# Reading a Nanobody Interface on a Cupin Protein

Our nanobody covers a stretch of beta strands and adjoining loops on a cupin domain-containing protein from Bacteroidota. This surface offers an exposed strand edge, hydrophobic side chains and several acidic residues. The binder's CDR3 loop pairs with the strand edge, and CDR2 lies alongside.

Here is the target: MAYRGKRISNPVNKQTIEFVTTAKESDGRMLEMISTWQPHSPKPVEHYHPSQEEVFTVLEGELSVKVSGRQYTLSKGESIHLDAATVHSMWNNSATPVVANWKVFPARRTEYLLEAGMTMAAEGKLNQKGVPSLLRGLMLARKYRKEFRLHRPPYIIQGIVFFLLSPLALFNERFSKHNS

And the starting nanobody: QVQLQESGGGLVQAGGSLRLSCTTSGFTFSSYEKSWFRQAPGEEREFVGAIYRSTGYTDYADSVKGRFTISRDNAKNTFYLQMNSLKTEDTAVYYCAATSGIFIILGLPETWDYWGQGTQVTVSS

In silico complex, binder last:
Amino acid sequence: MAYRGKRISNPVNKQTIEFVTTAKESDGRMLEMISTWQPHSPKPVEHYHPSQEEVFTVLEGELSVKVSGRQYTLSKGESIHLDAATVHSMWNNSATPVVANWKVFPARRTEYLLEAGMTMAAEGKLNQKGVPSLLRGLMLARKYRKEFRLHRPPYIIQGIVFFLLSPLALFNERFSKHNS
Amino acid sequence: QVQLQESGGGLVQAGGSLRLSCTTSGFTFSSYEKSWFRQAPGEEREFVGAIYRSTGYTDYADSVKGRFTISRDNAKNTFYLQMNSLKTEDTAVYYCAATSGIFIILGLPETWDYWGQGTQVTVSS
């Protein structure tokens, strides 16, 4: 559960997040964080948020951003507002840390999604690209489909894959509890 | 055709207040992001603040935070900049801007599609 001042880290993407304003504190209206990317963080896969807007404001360093297929570099004091369903990715391509204020509107369950992703990274359950196993990834994507979607493949194709593999995903989840 | 028209500029003494209006036409008001910029003589246009179309949240430049407030009236297709505790350094031409773009780099004027003609605000000591 997120709380003001809690810090979570992802060693795979070199990102640390500190929660500033939680969903509970804002009555679900907003989630506010400080995100720090260490130098030369890997460029993540592109994604979007179907019903949430975001604002990033660079506090230190230079943030690399890809938005709707185009790349930008944001410097200290610059902000970007992303409307809902806007495809993007962010990383640190420079030799110094990047610090940004990150706001999400409405908060929804984004704090739980971020904690789940960071926990998997810390437990070694993500590959070097930050991707979980196919079955684990499908279950997570179903749970948080209102907060986060990968840009590729098209969402309809993602749904078809989940539907065809859902019996196996449920079977694997039951057996992984016995074998771990 | 999209049009934006500022009004309410003028001369005011330091410490005073002034309210700018931006009346819009030619687009669905609620479908556009809205902002205020300003330009002092010899300077580049500077972001002042924005009000987001979906949430109604506002964001402000640090130099005006706590003194300036943006609001909107959807029924009148108008948005406002309330300027309080004015300082001589607030002297500038103030512009309203709007865009339907799916993202905006707030301090980058090129990401804003439509602009008003500007209204002069002069703050005397």
């Amino acid at each position: 559960m997120a709380y003001r001042g809690k810090r979570i880290s992802n060693p795979v993407n070199k990102q640390t997040i500190e929660f500033v304003t939680t969903a509970k504190e804002s009555d679900g209206r907003m989630l506010e964080m400080i995100s720090t990317w260490q130098p030369h963080s890997p460029k993540p896969v592109e994604h979007y948020h179907p019903s949430q807007e975001e604002v990033f404001t660079v506090l230190e360093g230079e943030l690399s951003v890809k938005v709707s297929g185009r790349q930008y570099t944001l410097s200290k004091g610059e902000s970007i507002h992303l409307d809902a369903a806007t495809v993007h990715s962010m990383w640190n391509n420079s030799a110094t840390p990047v610090v940004a204020n990150w706001k999400v509107f409405p908060a929804r369950r984004t704090e739980y999604l971020l904690e789940a992703g960071m926990t998997m990274a810390a437990e070694g359950k993500l590959n070097q690209k930050g991707v979980p196993s196919l079955l684990r990834g499908l279950m997570l994507a179903r749970k948080y489909r209102k907060e986060f979607r990968l840009h590729r493949p098209p969402y309809i194709i993602q749904g078809i894959v989940f539907f065809l593999l859902s019996p196996l995903a449920l079977f694997n989840e039951r057996f992984s509890k016995h074998n771990s | 055709q999209v049009q934006l028209q500022e009004s309410g500029g003028g001369l005011v003494q330091a410490g005073g207040s002034l309210r700018l209006s931006c009346t819009t036409s030619g687009f669905t008001f609620s479908s556009y992001e809205k902002s205020w910029f300003r330009q002092a003589p010899g300077e580049e246009r500077e972001f002042v603040g924005a009000i987001y179309r979906s949430t109604g949240y506002t964001d402000y430049a640090d130099s005006v935070k706590g003194r300036f407030t943006i609001s909107r009236d959807n029924a009148k297709n108008t948005f406002y900049l309330q300027m309080n505790s004015l300082k001589t350094e607030d002297t500038a031409v103030y512009y309203c801007a709007a865009t339907s773009g799916i993202f905006i780099i707030l301090g980058l004027p090129e990401t804003w599609d439509y602009w008003g003609q500007g209204t002069q605000v002069t703050v005397s000591s």

Every structure and binding verdict here comes from computation, not experiment. Residues are numbered sequentially along each chain, without an antibody scheme. Each variant is built on the current lead and compared with it.

## 1. F103G

We begin with F103G in CDR3, where phenylalanine rests against target V67, Y72, I80 and L82. The predicted binding call is a gain, making this the current lead. Glycine only grazes that patch, while binder S54 switches its hydrogen bond from target E53 to D83. These contacts don't readily explain the gain.

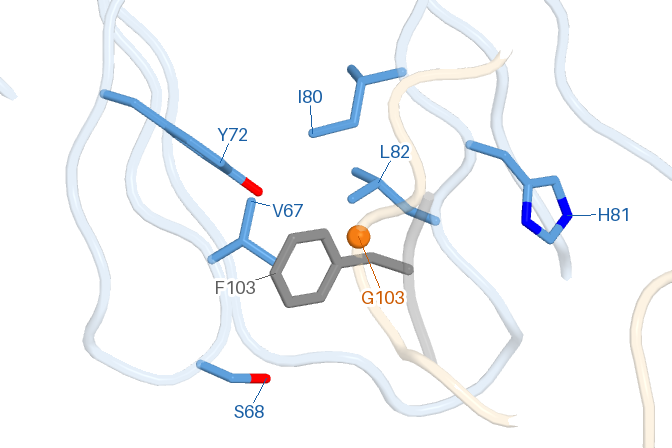
F103G near target V67, Y72, I80 and L82, with the old side chain gray, the new one orange and target residues blue. Throughout, dashed lines are the polar contacts of just the one model drawn; some don't hold up in repeat predictions, and the text doesn't count them.

## 2. G103I and I104K

Next we pair G103I with I104K. Glycine hardly meets the target, and I104 bonds backbone to backbone with target H81. Predicted affinity after both edits: sharply reduced. I103 reaches the hydrophobic patch, and K104 keeps the backbone bond and adds a salt bridge to target D83, which loses its bond to binder S54. The added contacts don't explain the drop, and we can't separate the edits.

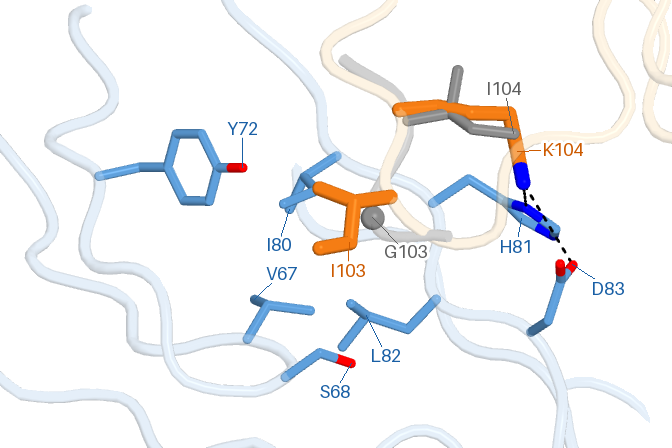
G103I and I104K beside target V67, Y72, H81 and D83.

## 3. Y57I

In CDR2, Y57I replaces a tyrosine lying against target M30 and F105. Against the current lead, we get a poorer predicted binder. Isoleucine still touches F105 but misses M30, and binder Y52 loses F105. The aromatic ring probably fills this space better.

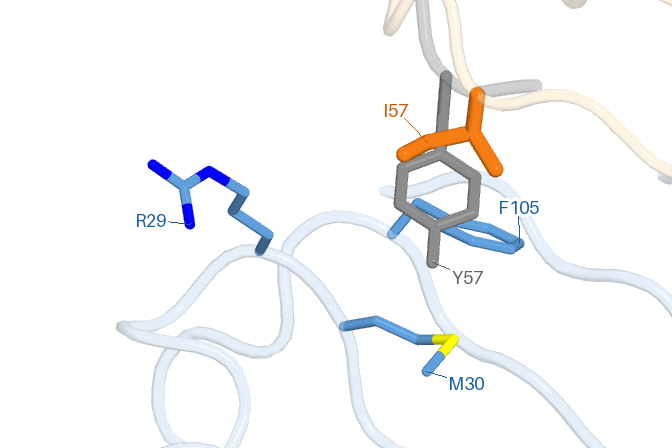
Y57I with target R29, M30 and F105.

## 4. D59W

D59W changes a CDR2 aspartate that forms a salt bridge with target K103. Here's what it does: it greatly lowers computed affinity. No reliable pose emerges, so we can only suspect the lost charge pair or the added bulk.

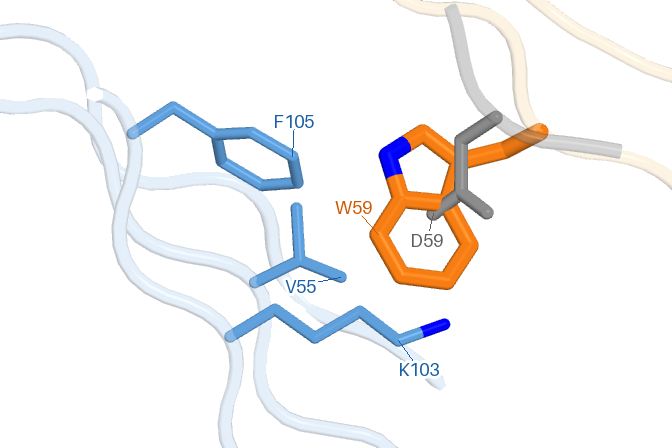
D59W near target V55, K103 and F105.

## 5. T55I

Now T55I. This CDR2 threonine hydrogen-bonds to target E53 and touches F105. The modelled binding call is a loss. Isoleucine leans on target R29 and F105 but gives up the bonds to E53, suggesting that threonine's small, polar side chain suits this acidic neighbor.

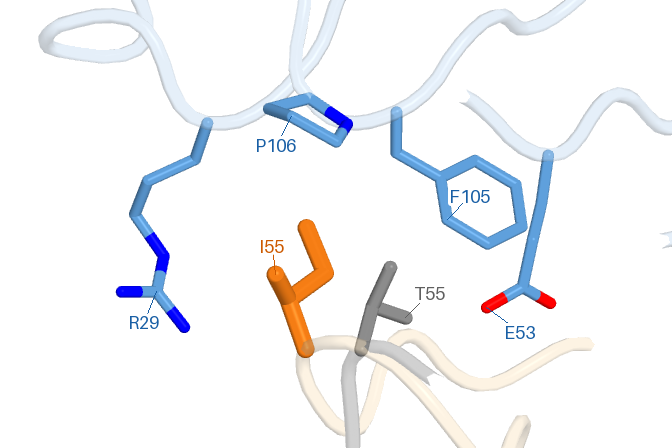
T55I among target R29, E53 and F105.

## 6. Y52P and D59E

Y52P and D59E come together in CDR2. The tyrosine contacts target E53, V55, H81 and F105, and the aspartate pairs with target K103. Expected affinity afterward: much reduced. The binder can't be placed with confidence. Proline removes a broad ring and may distort the loop, though the longer glutamate could also contribute.

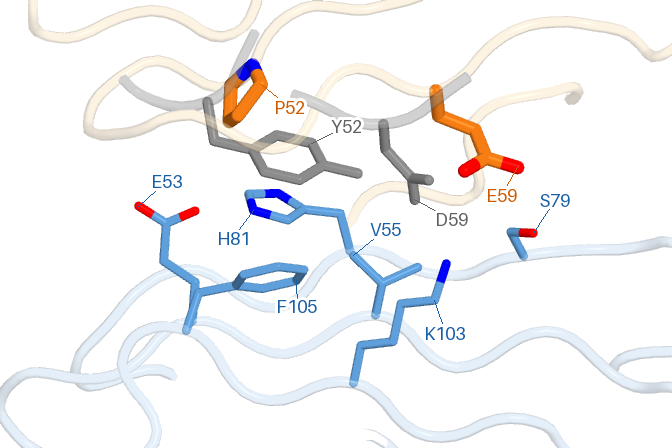
Y52P and D59E facing target V55, H81, K103 and F105.

## 7. I105Y

Back in CDR3, I105Y replaces an isoleucine nestled against target Y72 and L74. This is predicted to leave a far poorer binder than the current lead. The pose is too uncertain to read, but tyrosine may be too large for the site.

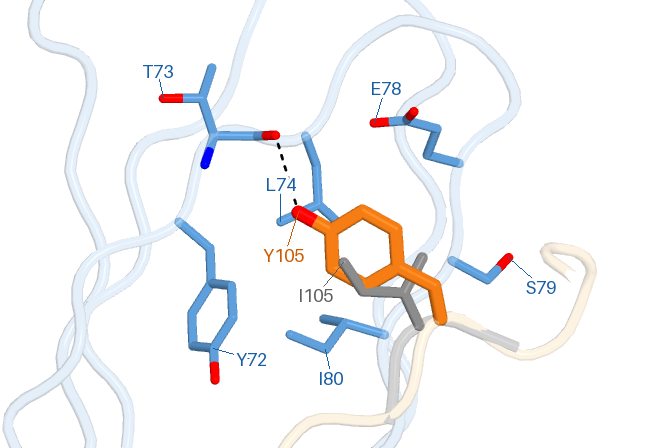
I105Y beside target Y72, L74 and I80.

## 8. Y52W and I105P

Y52W changes the ring over target E53, V55, H81 and F105, while I105P changes the side chain on target Y72 and L74. Together they lower predicted affinity. Both new residues keep those partners, and proline adds target I80, so the contacts offer no clear cause. Tryptophan's size or proline's rigidity could be responsible.

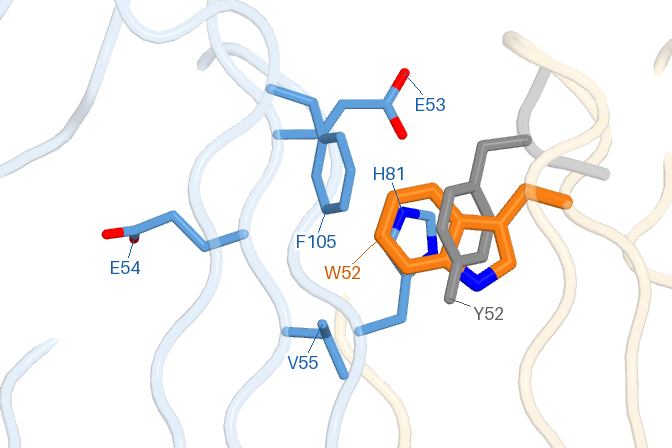
Y52W with target E53, V55, H81 and F105.

## 9. Y57L

Y57L returns to the tyrosine on target M30 and F105. The computed binding call is a loss. Like isoleucine, leucine keeps only F105, and binder Y52 again loses that partner. Two aliphatic replacements now suggest that hydrophobicity alone can't stand in for the ring.

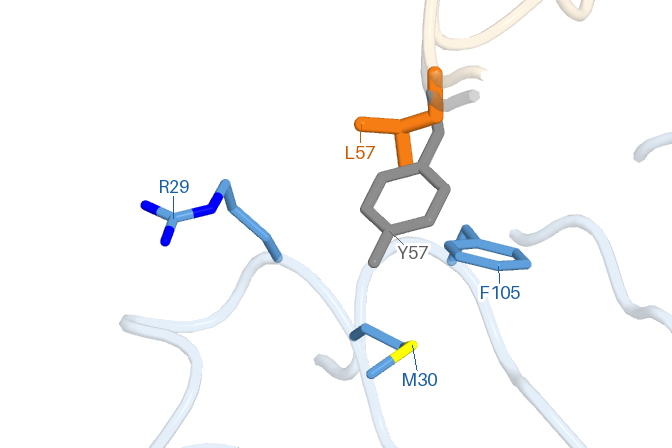
Y57L near target R29, M30 and F105.

## 10. T55N and Y57N

T55N and Y57N put asparagines where the binder meets target E53, M30 and F105. Modelled affinity after this pair: greatly reduced. N55 loses E53 and only brushes F105, while N57 keeps F105 without M30. Two polar amides are probably a poor cover for this hydrophobic spot.

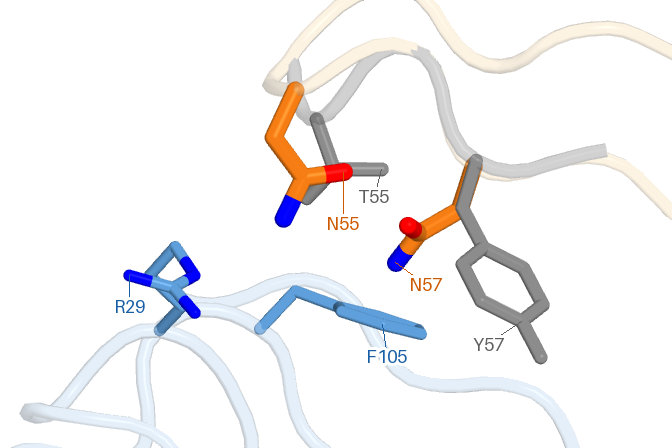
T55N and Y57N by target R29 and F105, with the old binder laid onto the new pose.

## 11. T55N

Now take T55N alone, replacing the threonine on target E53 and F105. We expect a poorer binder than the current lead. Asparagine trades both contacts for a hydrogen bond to the backbone of target R29, apparently a bad exchange. The drop is smaller than for the pair, suggesting that Y57N adds its own cost.

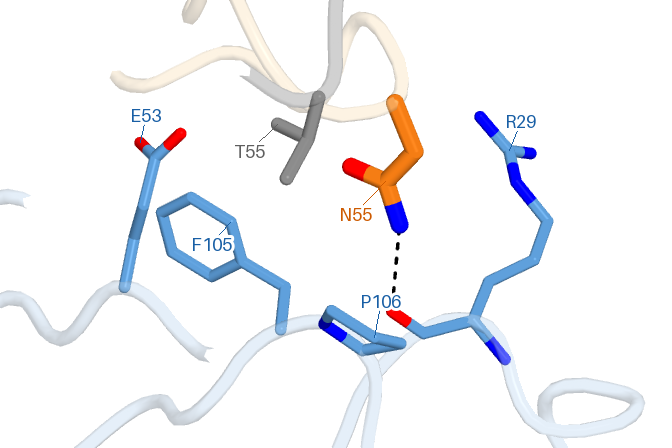
T55N with target R29, E53 and F105.

## 12. L108R

L108R changes a CDR3 leucine that has no lasting contact with the target. Here's its effect: it raises predicted affinity, and the variant becomes the current lead. Arginine forms a salt bridge with target E78 and a hydrogen bond to the backbone of target T73. Its reach and charge likely add an anchor, outweighing lost CDR2 contacts that include binder Y57 on target M30.

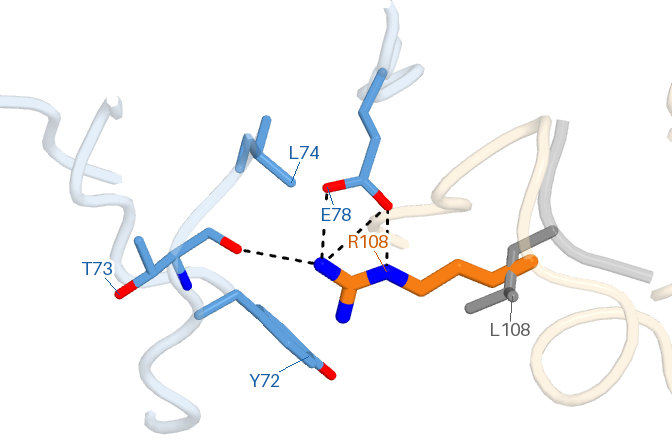
L108R beside target T73 and E78.

## 13. I102P

I102P replaces a CDR3 isoleucine that just skims target S68 and T86. The predicted binding call is essentially no change, so the lead keeps isoleucine. Proline sits against T86 and makes backbone hydrogen bonds to target D83 and T86. Such bonds may depend little on the side chain.

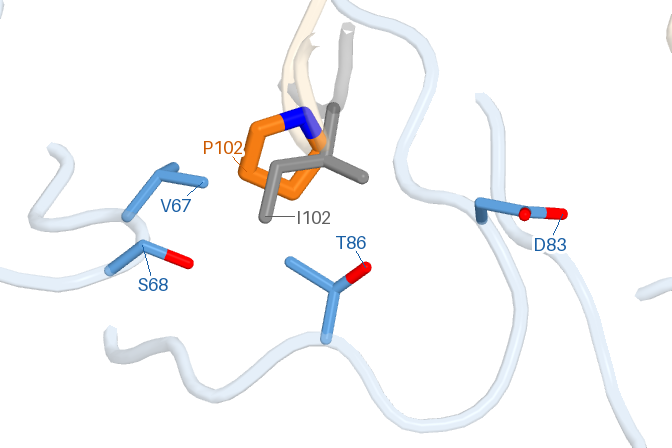
I102P near target S68, D83 and T86.

## 14. R53Y

R53Y replaces the CDR2 arginine that forms a salt bridge with target D83. Computed affinity after the edit: sharply reduced. Tyrosine still touches D83 and hydrogen-bonds to it, so the positive charge is probably what's missing.

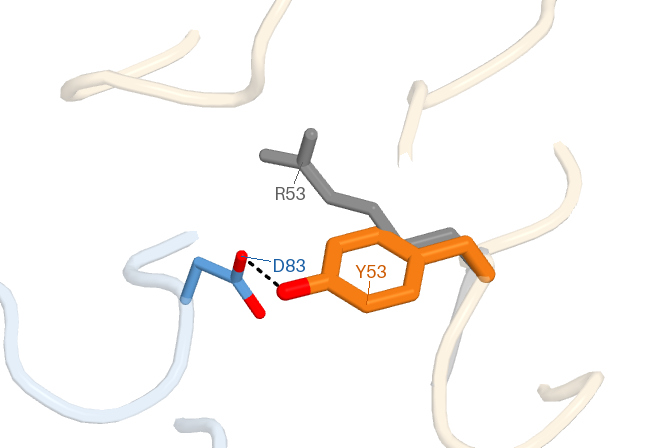
R53Y facing target D83.

## 15. G103F

G103F restores phenylalanine where glycine now makes a backbone bond with target H81. The result is a better predicted binder, which becomes the current lead. The ring covers target V67, Y72, I80 and L82, and binder I102 gains backbone bonds to target D83 and T86. Burying that patch plausibly helps, yet the reverse edit wins in variant 1. The backgrounds differ only by L108R, and the contacts don't explain the reversal.

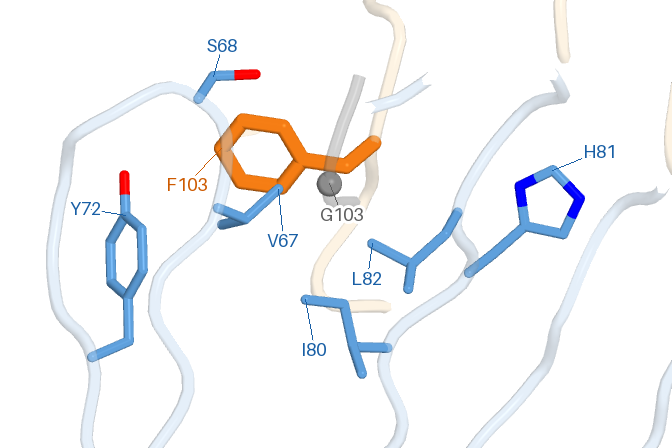
G103F among target V67, Y72, I80 and L82.

## 16. T55Y and F103W

T55Y enlarges the residue on target F105, and F103W enlarges the ring on target V67, Y72, I80 and L82. Here's what the pair does: it lowers modelled affinity. Y55 shifts to target P106, and W103 loses I80. Either may be too bulky, and we can't tell which.

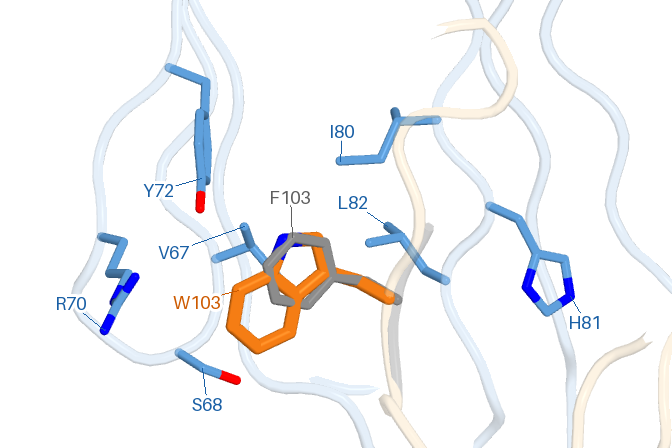
F103W with target V67, Y72, I80 and L82.

## 17. S54N and G107S

S54N changes a CDR2 serine hydrogen-bonded to target E53, and G107S changes a CDR3 glycine with no stable partner. The predicted binding call is a gain, and both edits carry forward. N54 keeps the bond and also presses against E53, while S107 hydrogen-bonds to target E78. Both offer donors to acidic side chains, which may help, though neither is tested alone.

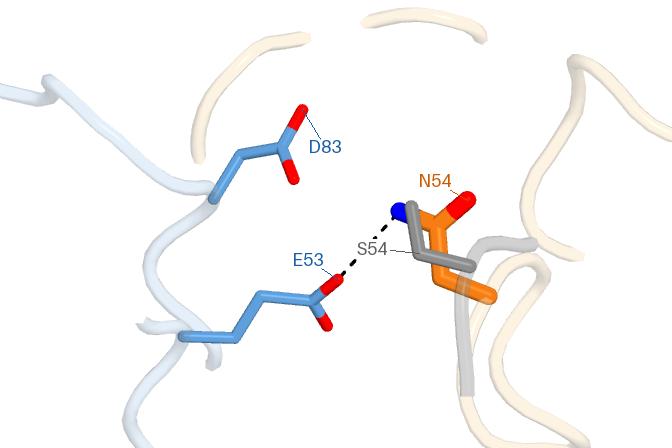
S54N beside target E53 and D83.

## What this target wants

The best design overall carries S54N, G107S and L108R, and is predicted to bind far better than the start.

Its sequence: QVQLQESGGGLVQAGGSLRLSCTTSGFTFSSYEKSWFRQAPGEEREFVGAIYRNTGYTDYADSVKGRFTISRDNAKNTFYLQMNSLKTEDTAVYYCAATSGIFIILSRPETWDYWGQGTQVTVSS

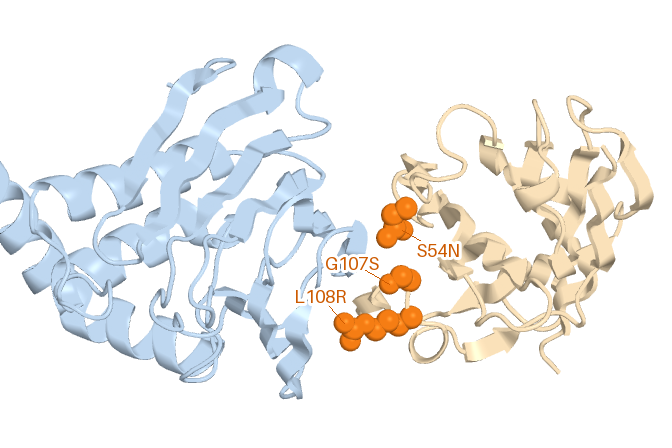
The final complex, with the target pale blue, the binder pale orange and side chains that differ from the start as orange spheres.

The predictions favor a CDR3 whose backbone at 102, 104 and 106 pairs with target D83, H81 and S79. Beside that strand, they favor binder I105 on target Y72 and L74, and R108 reaching target E78. With R108 present, phenylalanine at 103 is preferred over glycine for the hydrophobic patch.

In CDR2, they favor a positive R53 against target D83, with a compact T55 and an aromatic Y57 on target F105. Keeping binder Y52 and D59 also looks prudent, although Y52 is only changed in pairs. The hydrogen-bond donors N54 and S107, facing target E53 and E78, are favored together.

The computed results discourage removing the charge at binder position 53, replacing the ring at 57 with an aliphatic chain, and putting large aromatics at 59 or 105. They also show that extra contacts alone don't guarantee better predicted binding.